The target is the attachment invasion locus protein of the Yersinia pseudotuberculosis complex.

Target sequence: MKWITTLAPLSLALSLGISVANAASDASNTVSFGYAQSTLKIDGEKIGKDNKGFNLKYRHELDSVLGIVASFTHTKQNYGMPGDSDGKRKVEYYSLMVGPSWRFNEFVSAYALIGATQGKSTHTKPRMVSNTVSKTSMGYGAGLQFNPVKHVAIDTAYEYAKIEDVKIGTWIVGVGYRF

Starting minibinder sequence: QLYYLLIINVLYSESFEDPEDAIKFSKAFDKYVLENYGQTDESIAVLFLNKAFIIILQYEYEDEDEDEDEDEDEDEFDEYFEEFFEFFFYLLSQ

Computed backbone of the complex, before any changes:
């Protein structure tokens, strides 16, 4: 089933995050879920509509200042094919990133991320086998986490990747639970 | 531990052929956690993650149902995110 291939890496990431979380005694772990929107460009020209999707993050604070963040993002967009009313094209972006975080005070933190990104393009026709092309590259990002109260996180971030000739900028806004 | 139960729930949901059945199973998991573990930091984090998982399934399932609604560029993702925010606020008010 194609929809479950996204879940296996997520399961592995959760297992690793759980092991780290069990070592902490104070509110030092945050899980977050957010909205993500990617703009794809070639030579400064936007190609198509923005991709939409989600972001999932885990943060573990090692001390009062430093921590680590892991981030997973998936966005997609579907298109019809000009001149072929039955054909469809799906464009997807994935990222899996990690990096350090810095807590400035009880309300504000920042983080920087680097990792792998992947762009996929799938052409599907009703009576034919789907064709998929995928390419992987490096990407990086940065973001802020706000904690208006102890258990609440508000997350905002931006990721950038260049996959072959395509430049992909993705902004993220989400909420999280810190514990 | 509840995190292991969450991981098992996610993996078992991958075995369903119909994504809608996976969603139903995951909603039953929410009820199980609430009834058996109460309100702890661990259970709240697990419920948060499982709700995110349900929304991800709905997002992926919508894609499989494909759709001819070319005139409706608005997708339902804003509604899923509103639902998640309402759930999150409710969970924190407990």
């Amino acid at each position: 089933m194609k929809w479950i291939t996204t879940l296996a890496p997520l399961s592995l990431a959760l297992s690793l995050g759980i092991s780290v979380a069990n070592a902490a005694s104070d509110a030092s772990n945050t899980v977050s879920f957010g909205y993500a929107q990617s703009t794809l460009k070639i030579d400064g020209e936007k190609i198509g509509k923005d991709n939409k999707g989600f972001n999932l993050k885990y943060r573990h604070e090692l001390d009062s200042v430093l921590g680590i963040v892991a981030s997973f993002t998936h966005t997609k967009q579907n298109y019809g094919m000009p001149g072929d009313s039955d054909g469809k094209r799906k464009v997807e972006y994935y990222s899996l990133m990690v990096g350090p975080s810095w807590r400035f005070n009880e309300f504000v933190s920042a983080y920087a991320l680097i990792g792998a990104t992947q762009g996929k393009s799938t052409h599907t026709k009703p009576r034919m086998v789907s064709n998929t092309v995928s390419k992987t590259s490096m990407g990086y990002g940065a973001g802020l986490q706000f904690n208006p109260v102890k258990h609440v996180a508000i997350d905002t971030a931006y990721e950038y990747a260049k996959i072959e000739d395509v430049k992909i900028g993705t902004w993220i806004v989400g909420v999280g639970y810190r514990f | 531990q509840l995190y292991y139960l969450l991981i098992i729930n996610v993996l078992y949901s991958e075995s369903f052929e119909d994504p809608e059945d996976a969603i139903k199973f995951s909603k039953a998991f929410d009820k199980y956690v609430l009834e058996n573990y109460g309100q702890t930091d661990e259970s709240i984090a697990v419920l948060f993650l499982n709700k995110a998982f349900i929304i991800i399934l709905q997002y992926e399932y919508e894609d499989e149902d494909e759709d001819e609604d070319e005139d409706e560029d608005e997708d339902e993702f804003d509604e899923y995110f509103e639902e998640f925010f309402e759930f999150f606020f409710y969970l924190l008010s407990q």

Every structure and binding effect here is computed; none has been measured.

Problem: The starting binder is our first template, the design to beat. Does its Gln1→Asn + Leu6→Phe variant gain or lose affinity?

Solution: It is predicted to gain affinity, and becomes the template. Leu6, in binder helix 1, has no steady partner, whereas phenylalanine reaches target Leu14 and Ile18. Asn1 only grazes target Asn22. Covering a hydrophobic helix face seems the likelier benefit, though neither swap is tested alone.

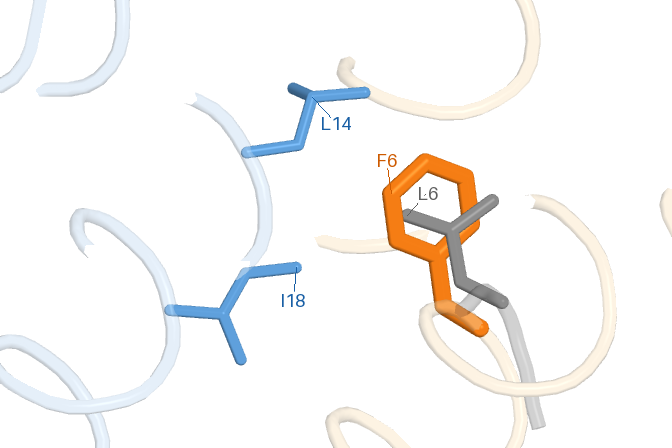
Leu6→Phe beside target Leu14 and Ile18, with the old side chain gray, the new one orange and target residues blue. Dashes in these pictures mark polar contacts in a single prediction; only those that persist from model to model count as bonds in the text.

Problem: What does Asn1→Ser + Asp41→Met do to complex formation?

Solution: It is predicted to be disfavoured, so the template stays. Asp41, in binder helix 3, hydrogen-bonds to target Tyr177. Methionine keeps a contact with target Phe179 and adds His151, but gives up that bond, which may explain the loss. Position 1 still only brushes the target.

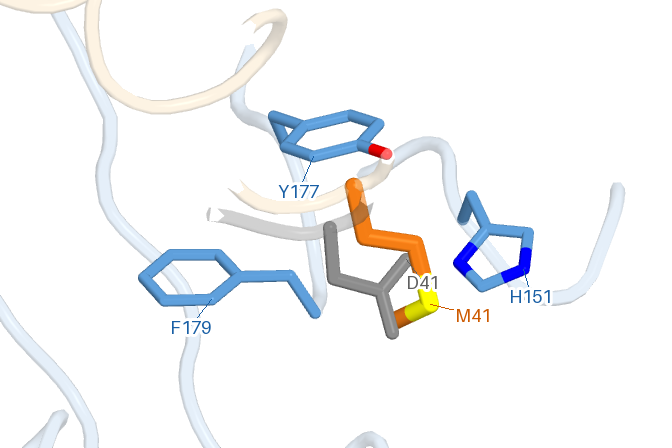
Asp41→Met with target His151, Tyr177 and Phe179.

Problem: Would you say Glu14→Leu + Phe16→Leu binds more tightly or more loosely than the template?

Solution: Neither; predicted binding is similar, and the template stands. Binder position 14 trades a hydrogen bond to target Ser11 for packing against Trp3 and Leu7, while the backbone at loop position 16 bonds to target Trp3. The gains and losses may cancel.

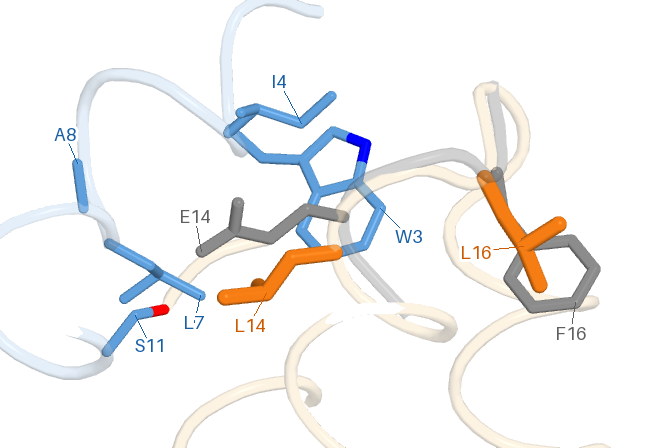
Glu14→Leu + Phe16→Leu near target Trp3, Leu7 and Ser11.

Problem: Does Phe84→Ile leave the target bound more firmly?

Solution: No, less firmly in the model, so Phe84 stays. From binder helix 4, its ring spans target Phe33 and Val175. Isoleucine reaches only Phe33, and binder Phe88 and Leu92 lose target Tyr177. Hydrophobicity without the ring's reach appears insufficient here.

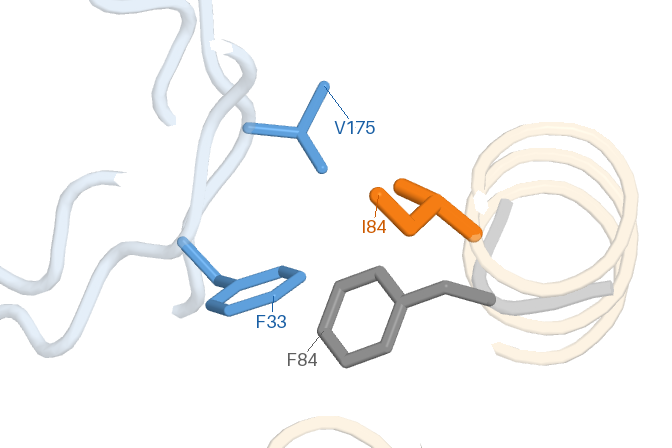
Phe84→Ile with target Phe33 and Val175.

Problem: Tell me, does Phe48→Leu + Phe81→Glu gain or lose affinity?

Solution: It is predicted to lose a great deal, and is dropped. In the template, Phe48 lies across target Val31, Ser32, Phe33, Val175 and Gly176, while Phe81 covers Phe33, Gly34 and Tyr35. The variant cannot be placed reliably, so its contacts are unknown. Replacing these rings with a smaller group and a charge plausibly disrupts the hydrophobic heart of the interface.

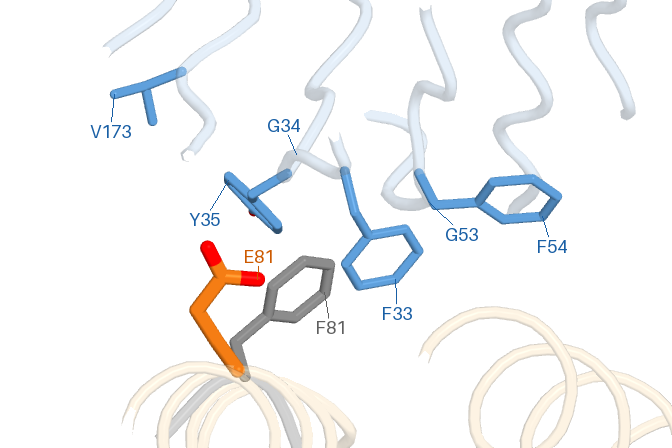
Phe81→Glu with target residues including Phe33, Gly34 and Tyr35.

Problem: Can you predict the effect of Gln39→Phe on complex formation?

Solution: It is predicted to be favoured, giving a new template. Neither side chain at this binder loop position touches the target steadily. Elsewhere, binder Glu66 gains a salt bridge to target Lys88 and binder Phe81 reaches target Phe54, while other contacts lapse. The contacts offer no clear explanation.

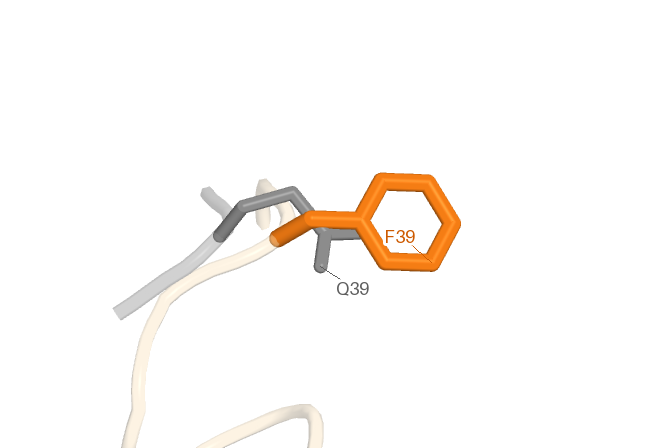
Gln39→Phe, with no target residue near enough to draw.

Problem: Would you expect tighter or looser binding from Phe48→Thr?

Solution: Looser binding is predicted, and Phe48 is kept. Its broad footprint on the target strands shrinks to glancing contacts with Val31 and Tyr177. This lone swap shows that the position matters, probably because small, polar threonine cannot cover the surface that the ring buries.

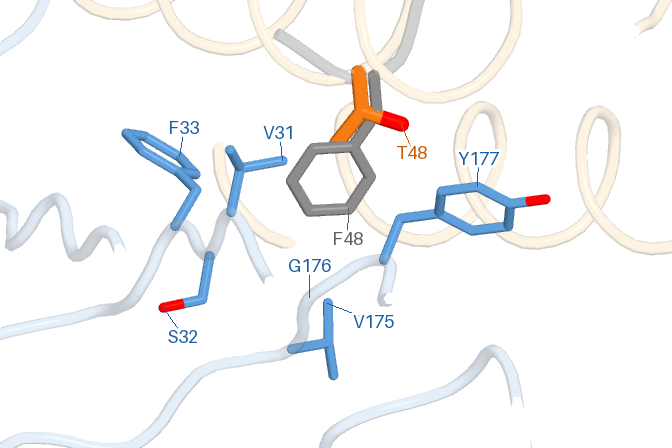
Phe48→Thr with target Val31, Ser32, Phe33, Val175, Gly176 and Tyr177.

Problem: I'm curious: does Pro19→Gln + Glu60→Leu hold the target more firmly?

Solution: No, about as firmly by prediction, and neither swap is kept. Position 19, in binder helix 2, still touches target Trp3. Position 60 exchanges hydrogen bonds to target Thr6 and His74 for packing against Trp3, Thr6 and Leu7. Binder Tyr59 now bonds to His74, perhaps compensating.

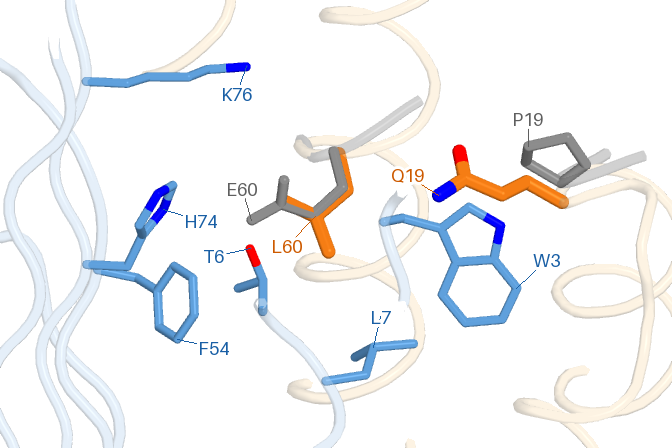
Pro19→Gln + Glu60→Leu near target Trp3, Thr6, Leu7 and His74.

Problem: Is affinity gained or lost with Ala52→Phe + Ile56→Trp?

Solution: Predicted affinity falls sharply, and the template stays. In binder helix 3, Ala52 touches target Phe33, and Ile56 meets Leu10, Phe33 and Phe54. The new Phe52 adds target Leu10 and Leu56, but Trp56 moves to Phe72 and His74, and binder Glu60 loses its bond to His74. Together the rings may overcrowd a closely fitted surface.

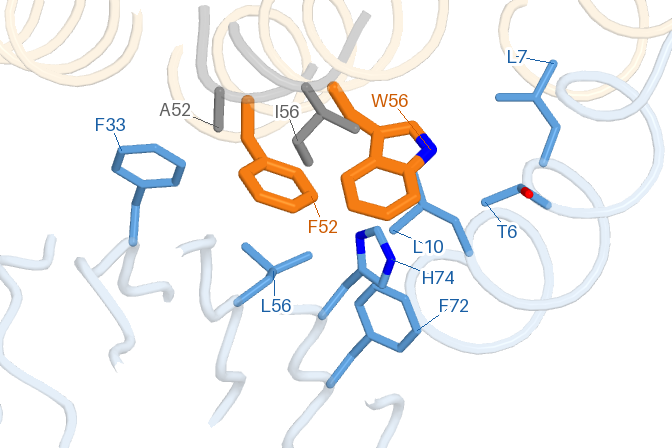
Ala52→Phe + Ile56→Trp among target Leu10, Phe33, Leu56, Phe72 and His74.

Problem: How does Tyr3→Trp + Pro19→Leu affect complex formation?

Solution: It is predicted to be favoured, and both swaps enter the template. The binder's new tryptophan keeps target Ile18 and Phe179 and adds Ser19, while binder Glu42 gains a hydrogen bond to target Asn22. Binder position 19 lets go of target Trp3. The larger ring may better bridge the target's helix and strand, but either swap could be responsible.

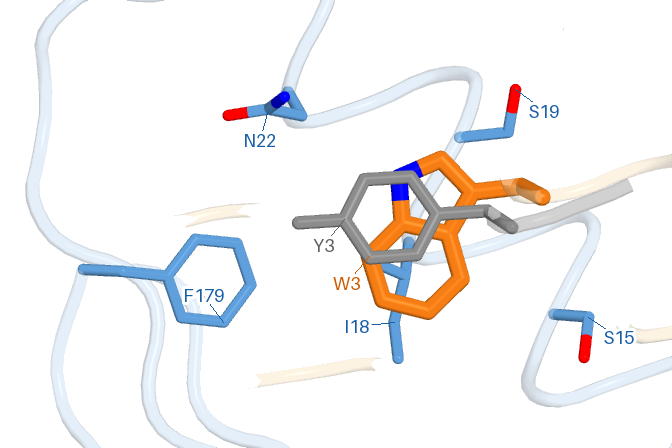
Tyr3→Trp with target Ser15, Ile18, Ser19, Asn22 and Phe179.

Problem: Would you tell me whether Phe16→Ser binds more tightly or more loosely?

Solution: Neither; it is expected to bind about as well, and is not adopted. The binder loop loses its backbone hydrogen bond to target Trp3, which binder Glu60 now touches. Both that bond and the Phe16 ring seem dispensable.

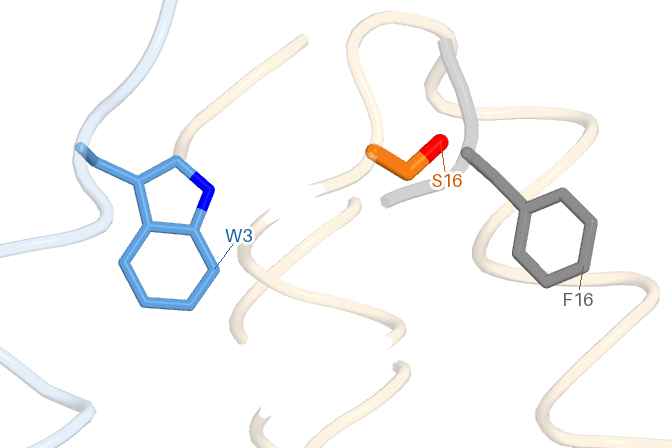
Phe16→Ser beside target Trp3.

Problem: Is the target held more firmly after Leu19→Ala + Ile56→Val?

Solution: No, less firmly by prediction, so the template stands. Binder Ala19 picks up target Trp3. Val56 keeps target Phe33 and Phe54 but loses Leu7, and binder helix 1 sheds contacts with target Ala8, Leu12 and Ser15. Valine may be too short to link the target's strands and helix, although its effect is not isolated.

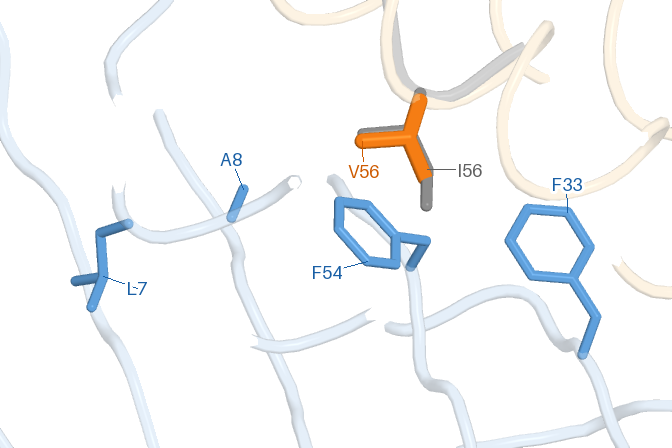
Ile56→Val with target Leu7, Ala8, Phe33 and Phe54.

Problem: Does Glu66→Met + Phe81→Asp gain or lose affinity?

Solution: It suffers a large predicted loss and is discarded. The binder shifts on the target, and Asp81 merely skims target Tyr79, abandoning Phe33, Gly34 and Tyr35. Loop position 66 loses only faint contacts with target Asn78 and Lys88. As with glutamate earlier, a carboxylate at 81 probably suits this aromatic patch poorly, though both designs carry a second swap.

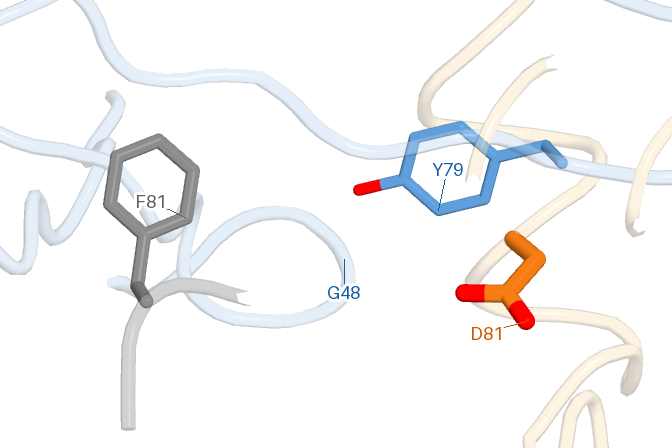
Phe81→Asp with target Gly48 and Tyr79, the old binder overlaid on the new pose.

Problem: What do you predict for complex formation with Ser15→Asp?

Solution: It is predicted to be essentially unaffected, and serine stays. Binder Ser15 has no steady partner, and aspartate only brushes target Trp3. A charge is presumably tolerated because this position lies at the edge of the interface.

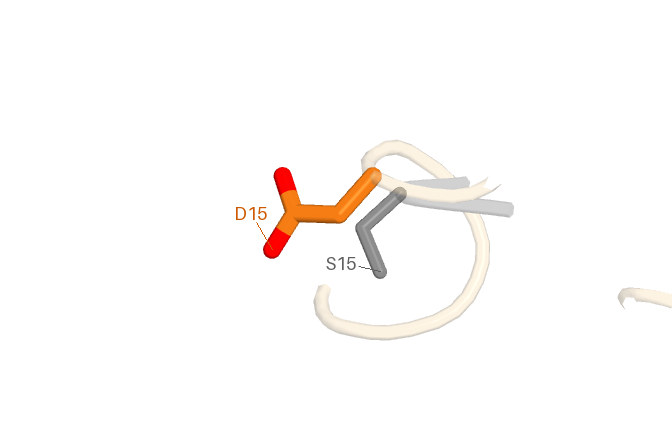
Ser15→Asp, with no target residue close enough to show.

Problem: Does Glu17→Val + Glu64→Tyr bind more tightly or more loosely than the template?

Solution: Neither, in the model, so the template remains. Binder position 17 loses a faint contact with target Trp3. Tyr64 settles against that tryptophan, which Glu64 only grazes, but binder Tyr61 loses it. One aromatic contact may simply replace another.

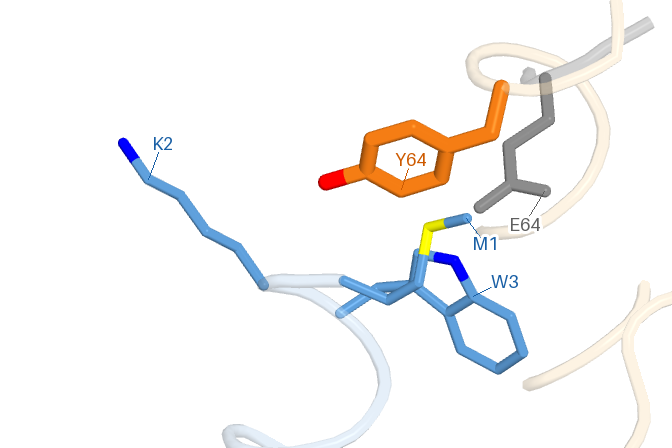
Glu64→Tyr with target Met1, Lys2 and Trp3.

Problem: I'd welcome your view: does Ile7→Lys + Ile44→Val give a firmer hold?

Solution: No, the computed hold is about the same, and neither swap is kept. Binder position 7 gives up target Leu12, Ser15 and Leu16. Val44 retains target Tyr177, which binder Ala45 now also touches. Either Ile7 contributes little or the added packing offsets its loss.

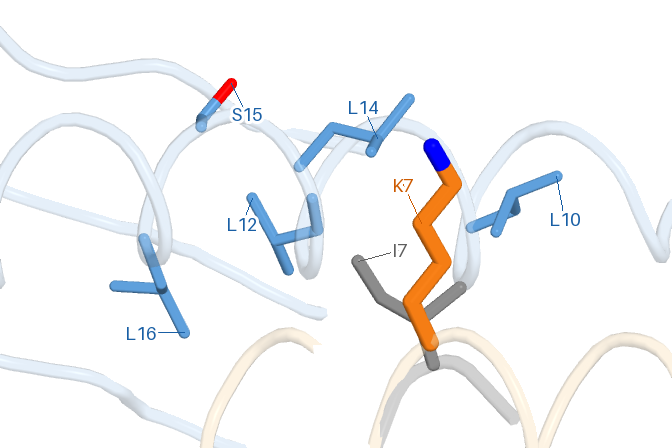
Ile7→Lys near target Leu12, Ser15 and Leu16.

Problem: Tell me, does affinity rise or fall with Phe16→Tyr?

Solution: Neither; predicted affinity is about unchanged, and the template stays. The binder's backbone bond to target Trp3 gives way to a light touch. Together with the leucine and serine designs, this suggests that position 16 asks little of its side chain.

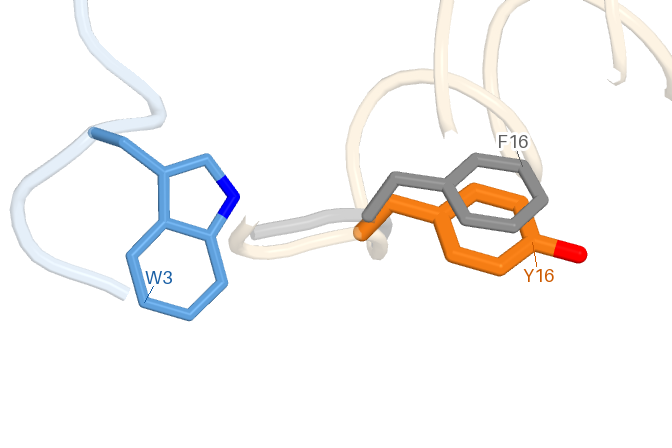
Phe16→Tyr beside target Trp3.

The best design overall carries Gln1→Asn + Tyr3→Trp + Leu6→Phe + Pro19→Leu + Gln39→Phe. It is predicted to bind far better than the starting binder, with a confidently modelled interface.

Final sequence: NLWYLFIINVLYSESFEDLEDAIKFSKAFDKYVLENYGFTDESIAVLFLNKAFIIILQYEYEDEDEDEDEDEDEDEFDEYFEEFFEFFFYLLSQ

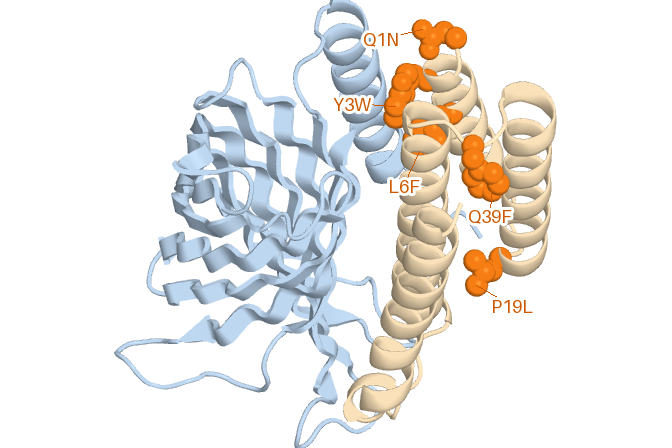
The whole final complex, with the target pale blue, the binder pale orange and side chains that differ from the start as orange spheres.

What, then, does this target want? The predictions favour broad hydrophobic coverage of its strands around Phe33 and Val175. Binder Phe48 and Phe84 have the most direct support, since smaller replacements at either lower predicted binding, and paired swaps point to Phe81 too. Rings probably suit this surface because target Gly34 and Gly176 leave room for them to lie close. Binder Phe77, Phe85, Phe88 and Leu92 extend the patch, but are untested. Nearby, fit seems to matter more than bulk, favouring small Ala52 and medium-sized Ile56.

Around this core, the predictions favour keeping binder Asp41 as a hydrogen-bond partner for target Tyr177. Binder Tyr59 bonds to the target backbone and Asp63 pairs with target Lys76 and Lys90, though neither is varied. Large aromatics at binder positions 3 and 6, near target Ile18, accompany predicted gains, and Phe39 helps for reasons that remain unclear. Swaps at binder positions 14 to 17, 60 and 64, near the target's amino terminus, make little difference.

The predictions argue against shrinking the central rings, placing an acid at 81, enlarging 52 and 56 together, and probably also shortening Ile56 or trading the Asp41 hydrogen bond for hydrophobic contact.